# Shaping a minibinder against a bacterial toxin

The binder covers a stretch of a bacterial toxin where aromatic, aliphatic and proline side chains form a hydrophobic patch, bordered by lysines and arginines. It is a helical minibinder of 94 residues that meets this surface mainly through its first two helices and the loop between them.

Target sequence: MQYFNWSLEKNEQLKASRGLSFEQIVFMIESGHLLGIEEHPKRAGQKIYIVEIDGYAVVVPYVEKGDEIFLKTAFPSRKYARRYGLKEDE

Starting binder: MSEERKREIIDEIALFLFFAFVEAVDGKLSFKEAKEVDDEIHERLRAKPFGELFEAALEIVEELAERYSEEIGDKEKFIREVKEFLKKLKEELQ

Computed backbone of the complex, before any changes:
């Protein structure tokens, strides 16, 4: 059975820089706002969740270790907004 | 080369450059600032003829490294990673 985890320090950075948290991200994933899962374009062996939050396509890189899904960070992406049909990046 | 292929190449360059940039600033920019940089990268590359894309991408990485020098932990790594990607992509397209 998988569970989500993250760095508390990184979570505080996300909250401080833009009012996002990994708790919110997990809520959005579990509430049907996960748009897709793709390979990380730069880091072999990592994958990314593409999550819809407030009209943005939010990229969430993660790694899997056993049953742990470790969330690394979160940021917007214009390419993934376009790929998943979000209109802000036309 | 088709316009669709050119757009795919622009998107690939823009995506890699932006992912490298976001890693380099390590969460020190707001979502609004990060989105503005992502938009800038795409807009600047789309404004260039295909033959100038790689030079434009190199210009962008150098400018971002300077503009965000206080936020970027390792400027040399950021620039190097983008340059290596661009070299590989250029070779694939030849």
């Amino acid at each position: 059975m998988q569970y989500f985890n993250w760095s508390l320090e990184k979570n505080e950075q996300l909250k401080a820089s833009r009012g996002l948290s990994f708790e919110q991200i997990v809520f959005m994933i579990e509430s049907g706002h996960l748009l897709g899962i793709e390979e990380h374009p730069k880091r072999a062996g990592q994958k990314i969740y593409i999550v819809e939050i407030d009209g943005y396509a939010v990229v969430v890189p993660y790694v899997e270790k056993g049953d742990e899904i470790f969330l690394k960070t979160a940021f917007p992406s214009r390419k993934y907004a376009r790929r998943y049909g979000l209109k802000e990046d036309e | 080369m088709s316009e669709e292929r050119k757009r795919e190449i622009i998107d690939e360059i823009a995506l890699f450059l932006f992912f490298a940039f976001v890693e380099a600033v390590d969460g020190k920019l707001s979502f609004k600032e990060a989105k503005e940089v992502d938009d800038e990268i795409h807009e600047r590359l789309r404004a260039k003829p295909f033959g100038e894309l790689f030079e434009a991408a190199l210009e962008i990485v150098e400018e971002l490294a300077e503009r965000y020098s206080e936020e970027i932990g390792d400027k040399e790594k950021f620039i190097r990673e983008v340059k290596e990607f661009l070299k590989k992509l250029k070779e694939e397209l030849q």

All structures and binding effects here are predicted by computation, and none has been measured in a laboratory. Each step makes one or more swaps in the running best, initially the starting binder, and is judged against it.

## Step 1: F19P + A20K

What's the binding verdict on F19P + A20K? Very unfavorable: predicted binding is far weaker, and the starting binder stays.

In helix 1, binder F19 nestles among target H40, P41, I48, V59, F75 and Y80, while binder A20 touches target K42. The variant cannot be placed reliably, so its contacts are unknown. Proline removes the aromatic ring and tends to break helices, and lysine brings positive charge toward target K42. Either swap could be responsible.

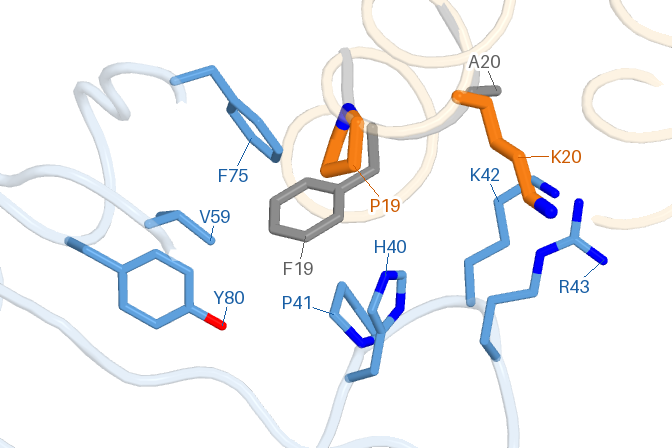
F19P + A20K laid onto the earlier pose, with old side chains gray, new ones orange, and target residues, including P41, K42, F75 and Y80, blue. Only one of the repeated predictions is pictured each time, with dashes for its possible hydrogen bonds; a bond that most other predictions lack is treated as absent in the text.

## Step 2: E43R

Is E43R a gain-of-affinity swap? No, predicted affinity is about the same, and the swap is dropped.

Binder E43, in helix 2, forms a salt bridge with target R78, whereas arginine finds no lasting partner. That bridge appears dispensable, perhaps because binder D39 also pairs with target R78.

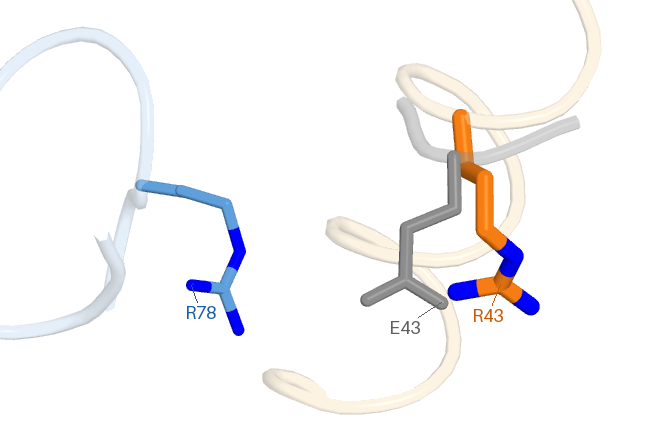
E43R beside target R78.

## Step 3: A34I

What does A34I do to the interaction with the target? It tightens the modelled interaction greatly, giving a new running best.

Alanine at this helix 2 position reaches only target P76. Isoleucine keeps that contact and also meets target R18. The larger hydrophobic side chain probably fills space between the proline ring and the arginine's carbon chain.

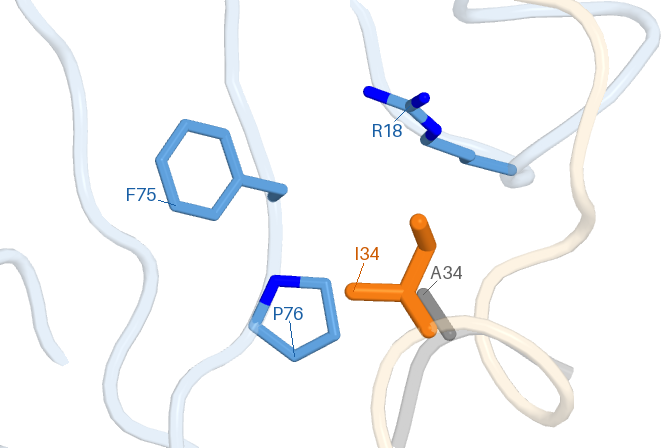
A34I with target R18, F75 and P76.

## Step 4: D38L

What does D38L do to affinity for the target? It lowers predicted affinity sharply, so aspartate stays.

Binder D38, in helix 2, hydrogen-bonds to target S77 and the backbone of target R78. No dependable pose emerges for the variant. Leucine's side chain cannot make such bonds, and it may leave these polar groups covered but unpaired.

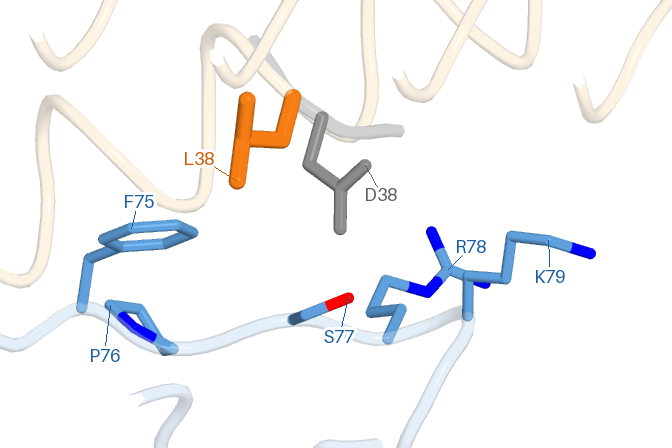
D38L beside the target stretch from F75 to K79.

## Step 5: F18L

What's the binding verdict on F18L? Favorable: predicted binding is stronger, and the swap joins the running best.

Binder F18, in helix 1, rests against target F75. Leucine touches both F75 and S77 on the target, and binder I34 now reaches target F75 too. The smaller side chain may let the helices settle more snugly, although some contacts elsewhere disappear.

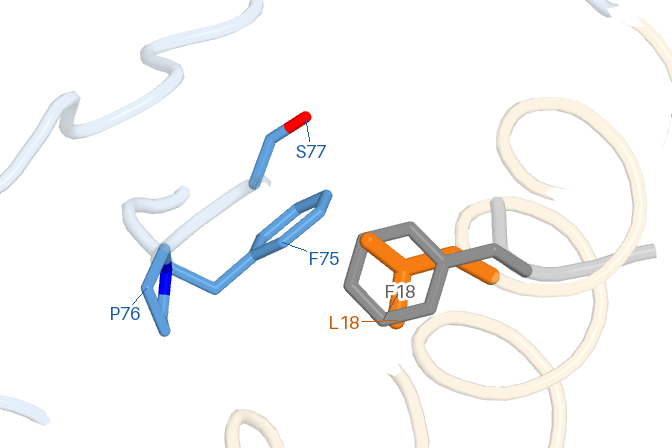
F18L with target F75, P76 and S77.

## Step 6: D26E

Is D26E a gain-of-affinity swap? No, it reduces predicted affinity and is set aside.

Binder D26, in the loop, only grazes target K10, and glutamate merely brushes target Q13. The charge is the same, and these faint contacts do not explain the loss.

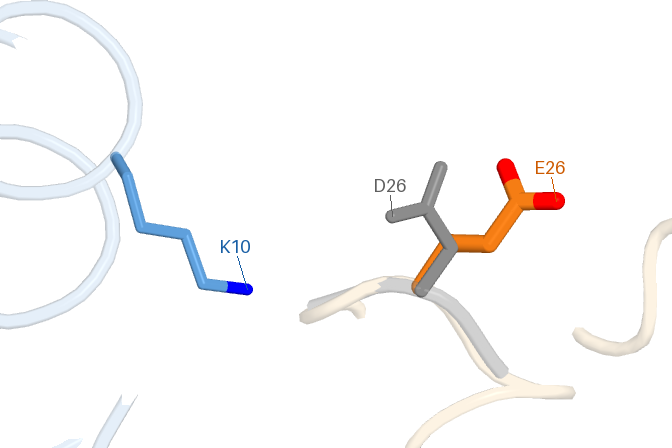
D26E near target K10.

## Step 7: D38E

What does D38E do to the interaction? Nothing notable: the predicted interaction holds, and the running best keeps D38.

Glutamate preserves aspartate's hydrogen bond to the backbone of target R78, adding bonds to target S77 and the backbone of target K79. The site seems to accept a carboxylate at either length, and the extra contacts bring no net benefit.

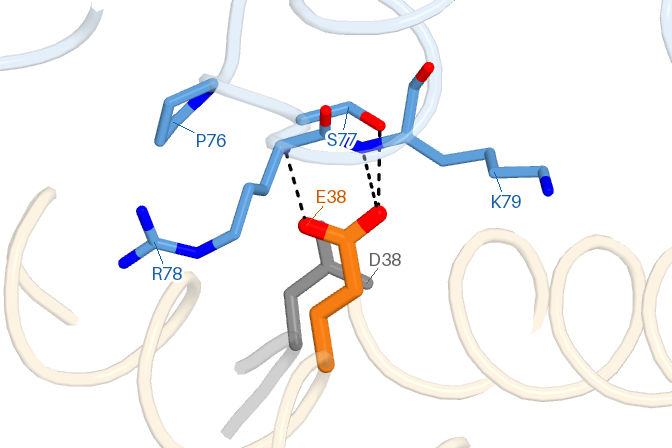
D38E with target P76, S77, R78 and K79.

## Step 8: G27E + R46E

What does G27E + R46E do to affinity? It raises predicted affinity, and both swaps are carried forward.

Binder G27, in the loop, only skims the target. Glutamate there forms salt bridges with target K10 and R18, lies against Q13, and hydrogen-bonds to T73 and, through its own backbone, to S17. In helix 2, binder R46 has no stable contact in the running best, while E46 pairs with target R82. Both acids plausibly suit the positive border, but their contributions cannot be separated.

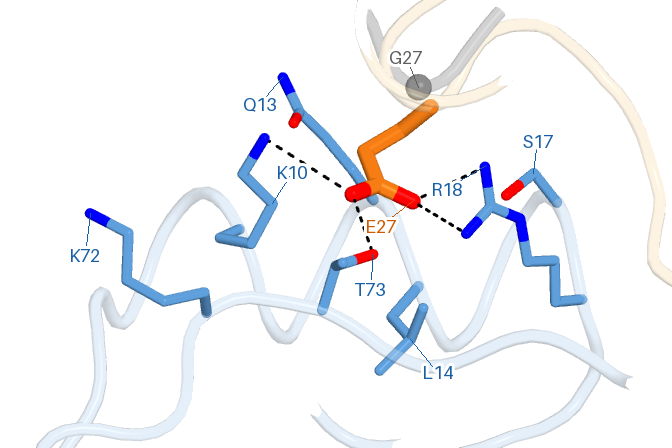
G27E among target K10, Q13, S17, R18 and T73.

## Step 9: F16L + I34A

What's the binding verdict on F16L + I34A? Unfavorable: computed binding is weaker, and neither swap is kept.

In helix 1, binder F16 touches target P41 and K42, but leucine retains only K42. Alanine at binder position 34 gives up target R18 and F75, keeping P76. Step 3 makes I34A the likely cause, though the effect of F16L alone is unknown.

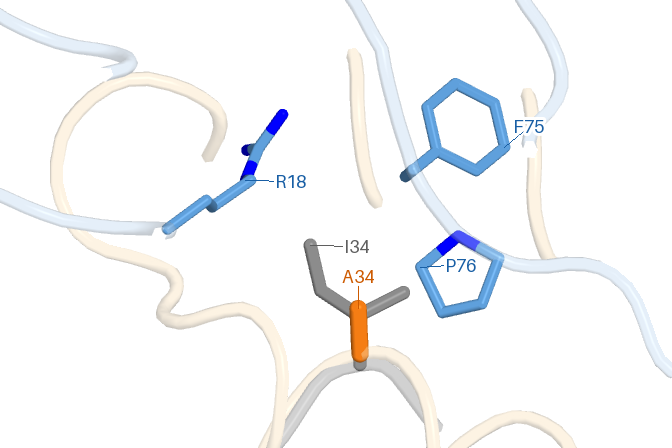
I34A with target R18, F75 and P76.

## Step 10: F31Y + D38Q

Does F31Y + D38Q gain affinity? No, predicted affinity falls steeply, and the running best stands.

Binder F31, in helix 2, sits among target R18, L20, Y56, V58 and P76, and tyrosine loses Y56 and V58. Binder Q38 still bonds to the backbone of target R78, and to that of P76 as well, but lacks aspartate's charge. The cost could come from a hydroxyl in a hydrophobic pocket, the missing charge, or both.

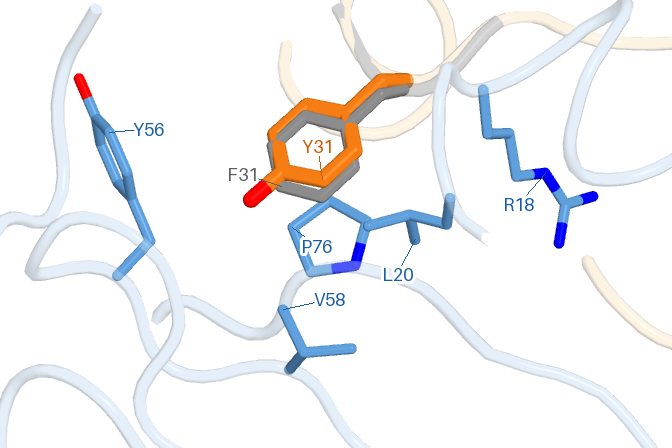
F31Y among target R18, L20, Y56, V58 and P76.

## Step 11: D26Q

What does D26Q do to the interaction? Very little in the prediction, so D26 remains.

Binder D26 now forms a salt bridge with target K10. Glutamine replaces it with a hydrogen bond and keeps the backbone bond to target R18, so charge seems optional here. Glutamine is as long as glutamate, which argues against a simple size limit in step 6, although the loop has since gained E27.

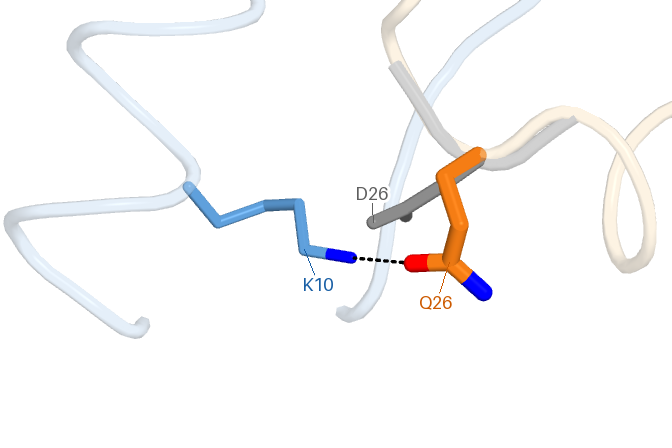
D26Q near target K10.

## Step 12: D38Y

What does D38Y do to affinity? It lowers predicted affinity by a wide margin and is discarded.

Tyrosine leans on target S77 and R78 but loses aspartate's hydrogen bond to the R78 backbone. Together with the other swaps at binder position 38, this suggests that bulk cannot replace a carboxylate at the start of this target helix, where backbone NH groups typically need partners.

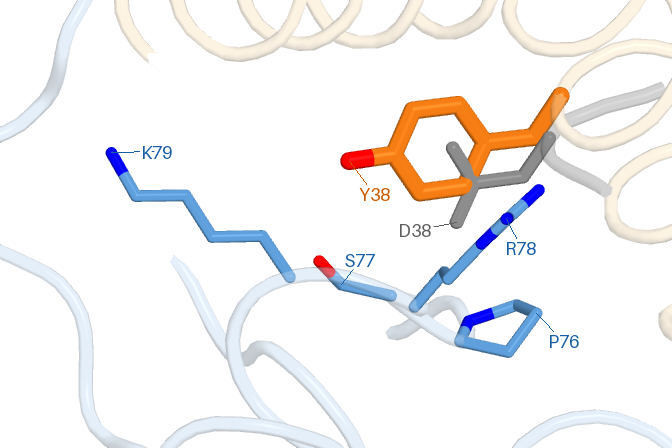
D38Y with target P76, S77, R78 and K79.

## Step 13: F31M

What's the binding verdict on F31M? Indifferent: no real change is predicted, and F31 stays.

Methionine keeps phenylalanine's contacts with target R18, L20, Y56 and P76, missing only V58. A flexible hydrophobic chain apparently serves this pocket about as well as a ring.

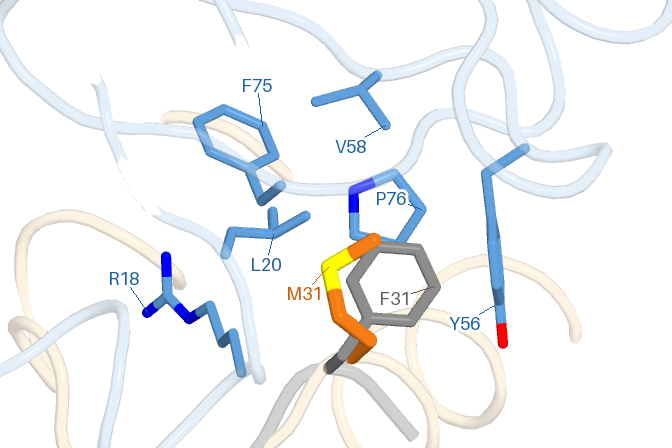
F31M among target R18, L20, Y56, V58, F75 and P76.

## Step 14: F16Y

Is F16Y a gain-of-affinity swap? No, expected affinity is essentially unchanged, and F16 is retained.

Both rings lie against target P41 and K42. The added hydroxyl appears to be accommodated without finding a partner on the target.

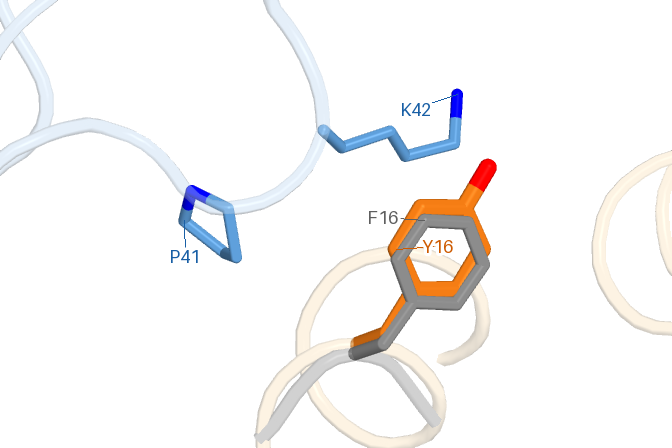
F16Y beside target P41 and K42.

## Step 15: I34Q

What does I34Q do to the interaction? It loosens the modelled interaction severely, so isoleucine stays.

Binder I34 fits against target R18, F75 and P76. Glutamine trades that fit for a hydrogen bond to target R18, while binder D26 loses its backbone bond to the same arginine. A polar contact seems a poor substitute for hydrophobic bulk here.

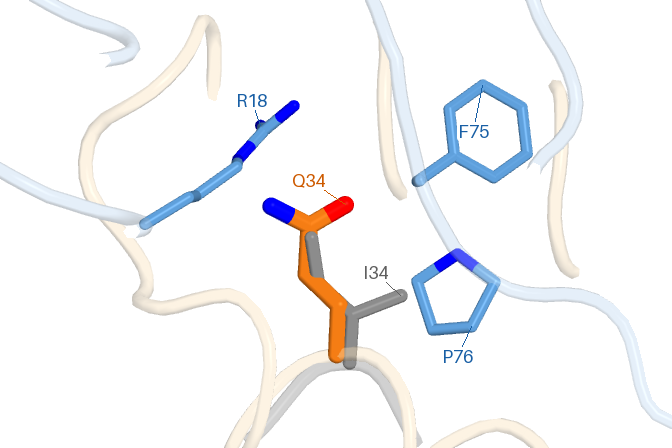
I34Q with target R18, F75 and P76.

## Step 16: L29I

What does L29I do to affinity? It leaves predicted affinity about the same and is not adopted.

With either side chain, this binder loop residue hydrogen-bonds to target R18 through its backbone, which probably explains the tolerance.

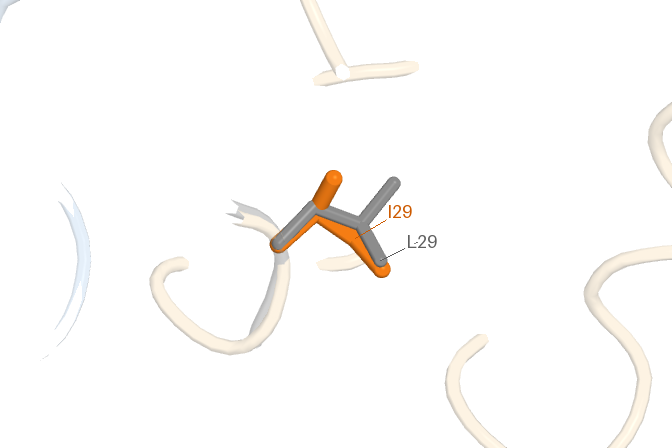
L29I, with no target residue near enough to be drawn.

## What this target wants from a binder

The best design overall comes from step 8. It carries F18L + G27E + A34I + R46E and is predicted to bind far more strongly than the starting binder.

Final binder: MSEERKREIIDEIALFLLFAFVEAVDEKLSFKEIKEVDDEIHERLEAKPFGELFEAALEIVEELAERYSEEIGDKEKFIREVKEFLKKLKEELQ

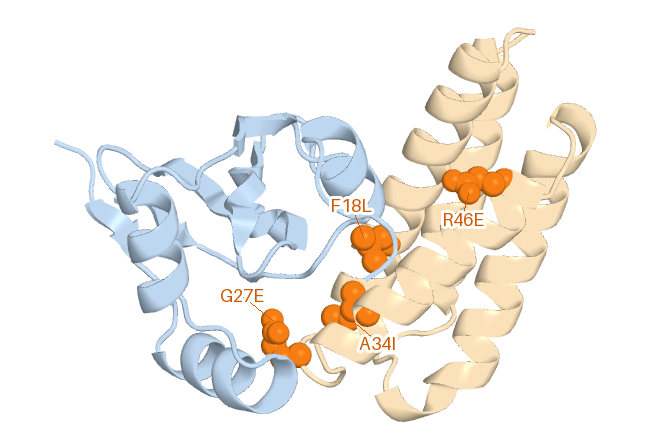
The whole final complex, with the target pale blue, the binder pale orange, and side chains that differ from the start as orange spheres.

The predictions favor a close hydrophobic fit around target F75 and P76. On the binder, isoleucine at position 34 does much better than alanine or glutamine, and leucine at 18 improves on phenylalanine. Position 31 accepts phenylalanine or methionine, and 16 accepts phenylalanine or tyrosine. Binder F19 looks like an anchor, though it is never changed alone.

They also favor aspartate or glutamate at binder position 38, facing the backbone of target R78. Glutamates at binder positions 27 and 46 help as a pair, meeting target K10, R18 and R82. Not every salt bridge matters, since those at binder positions 26 and 43 can each be given up with little predicted effect.

The changes to avoid, by these predictions, are leucine or tyrosine at binder position 38, a small or polar residue at 34, and glutamate at 26, at least beside G27. F19P + A20K and F31Y + D38Q are both strongly disfavored as combinations.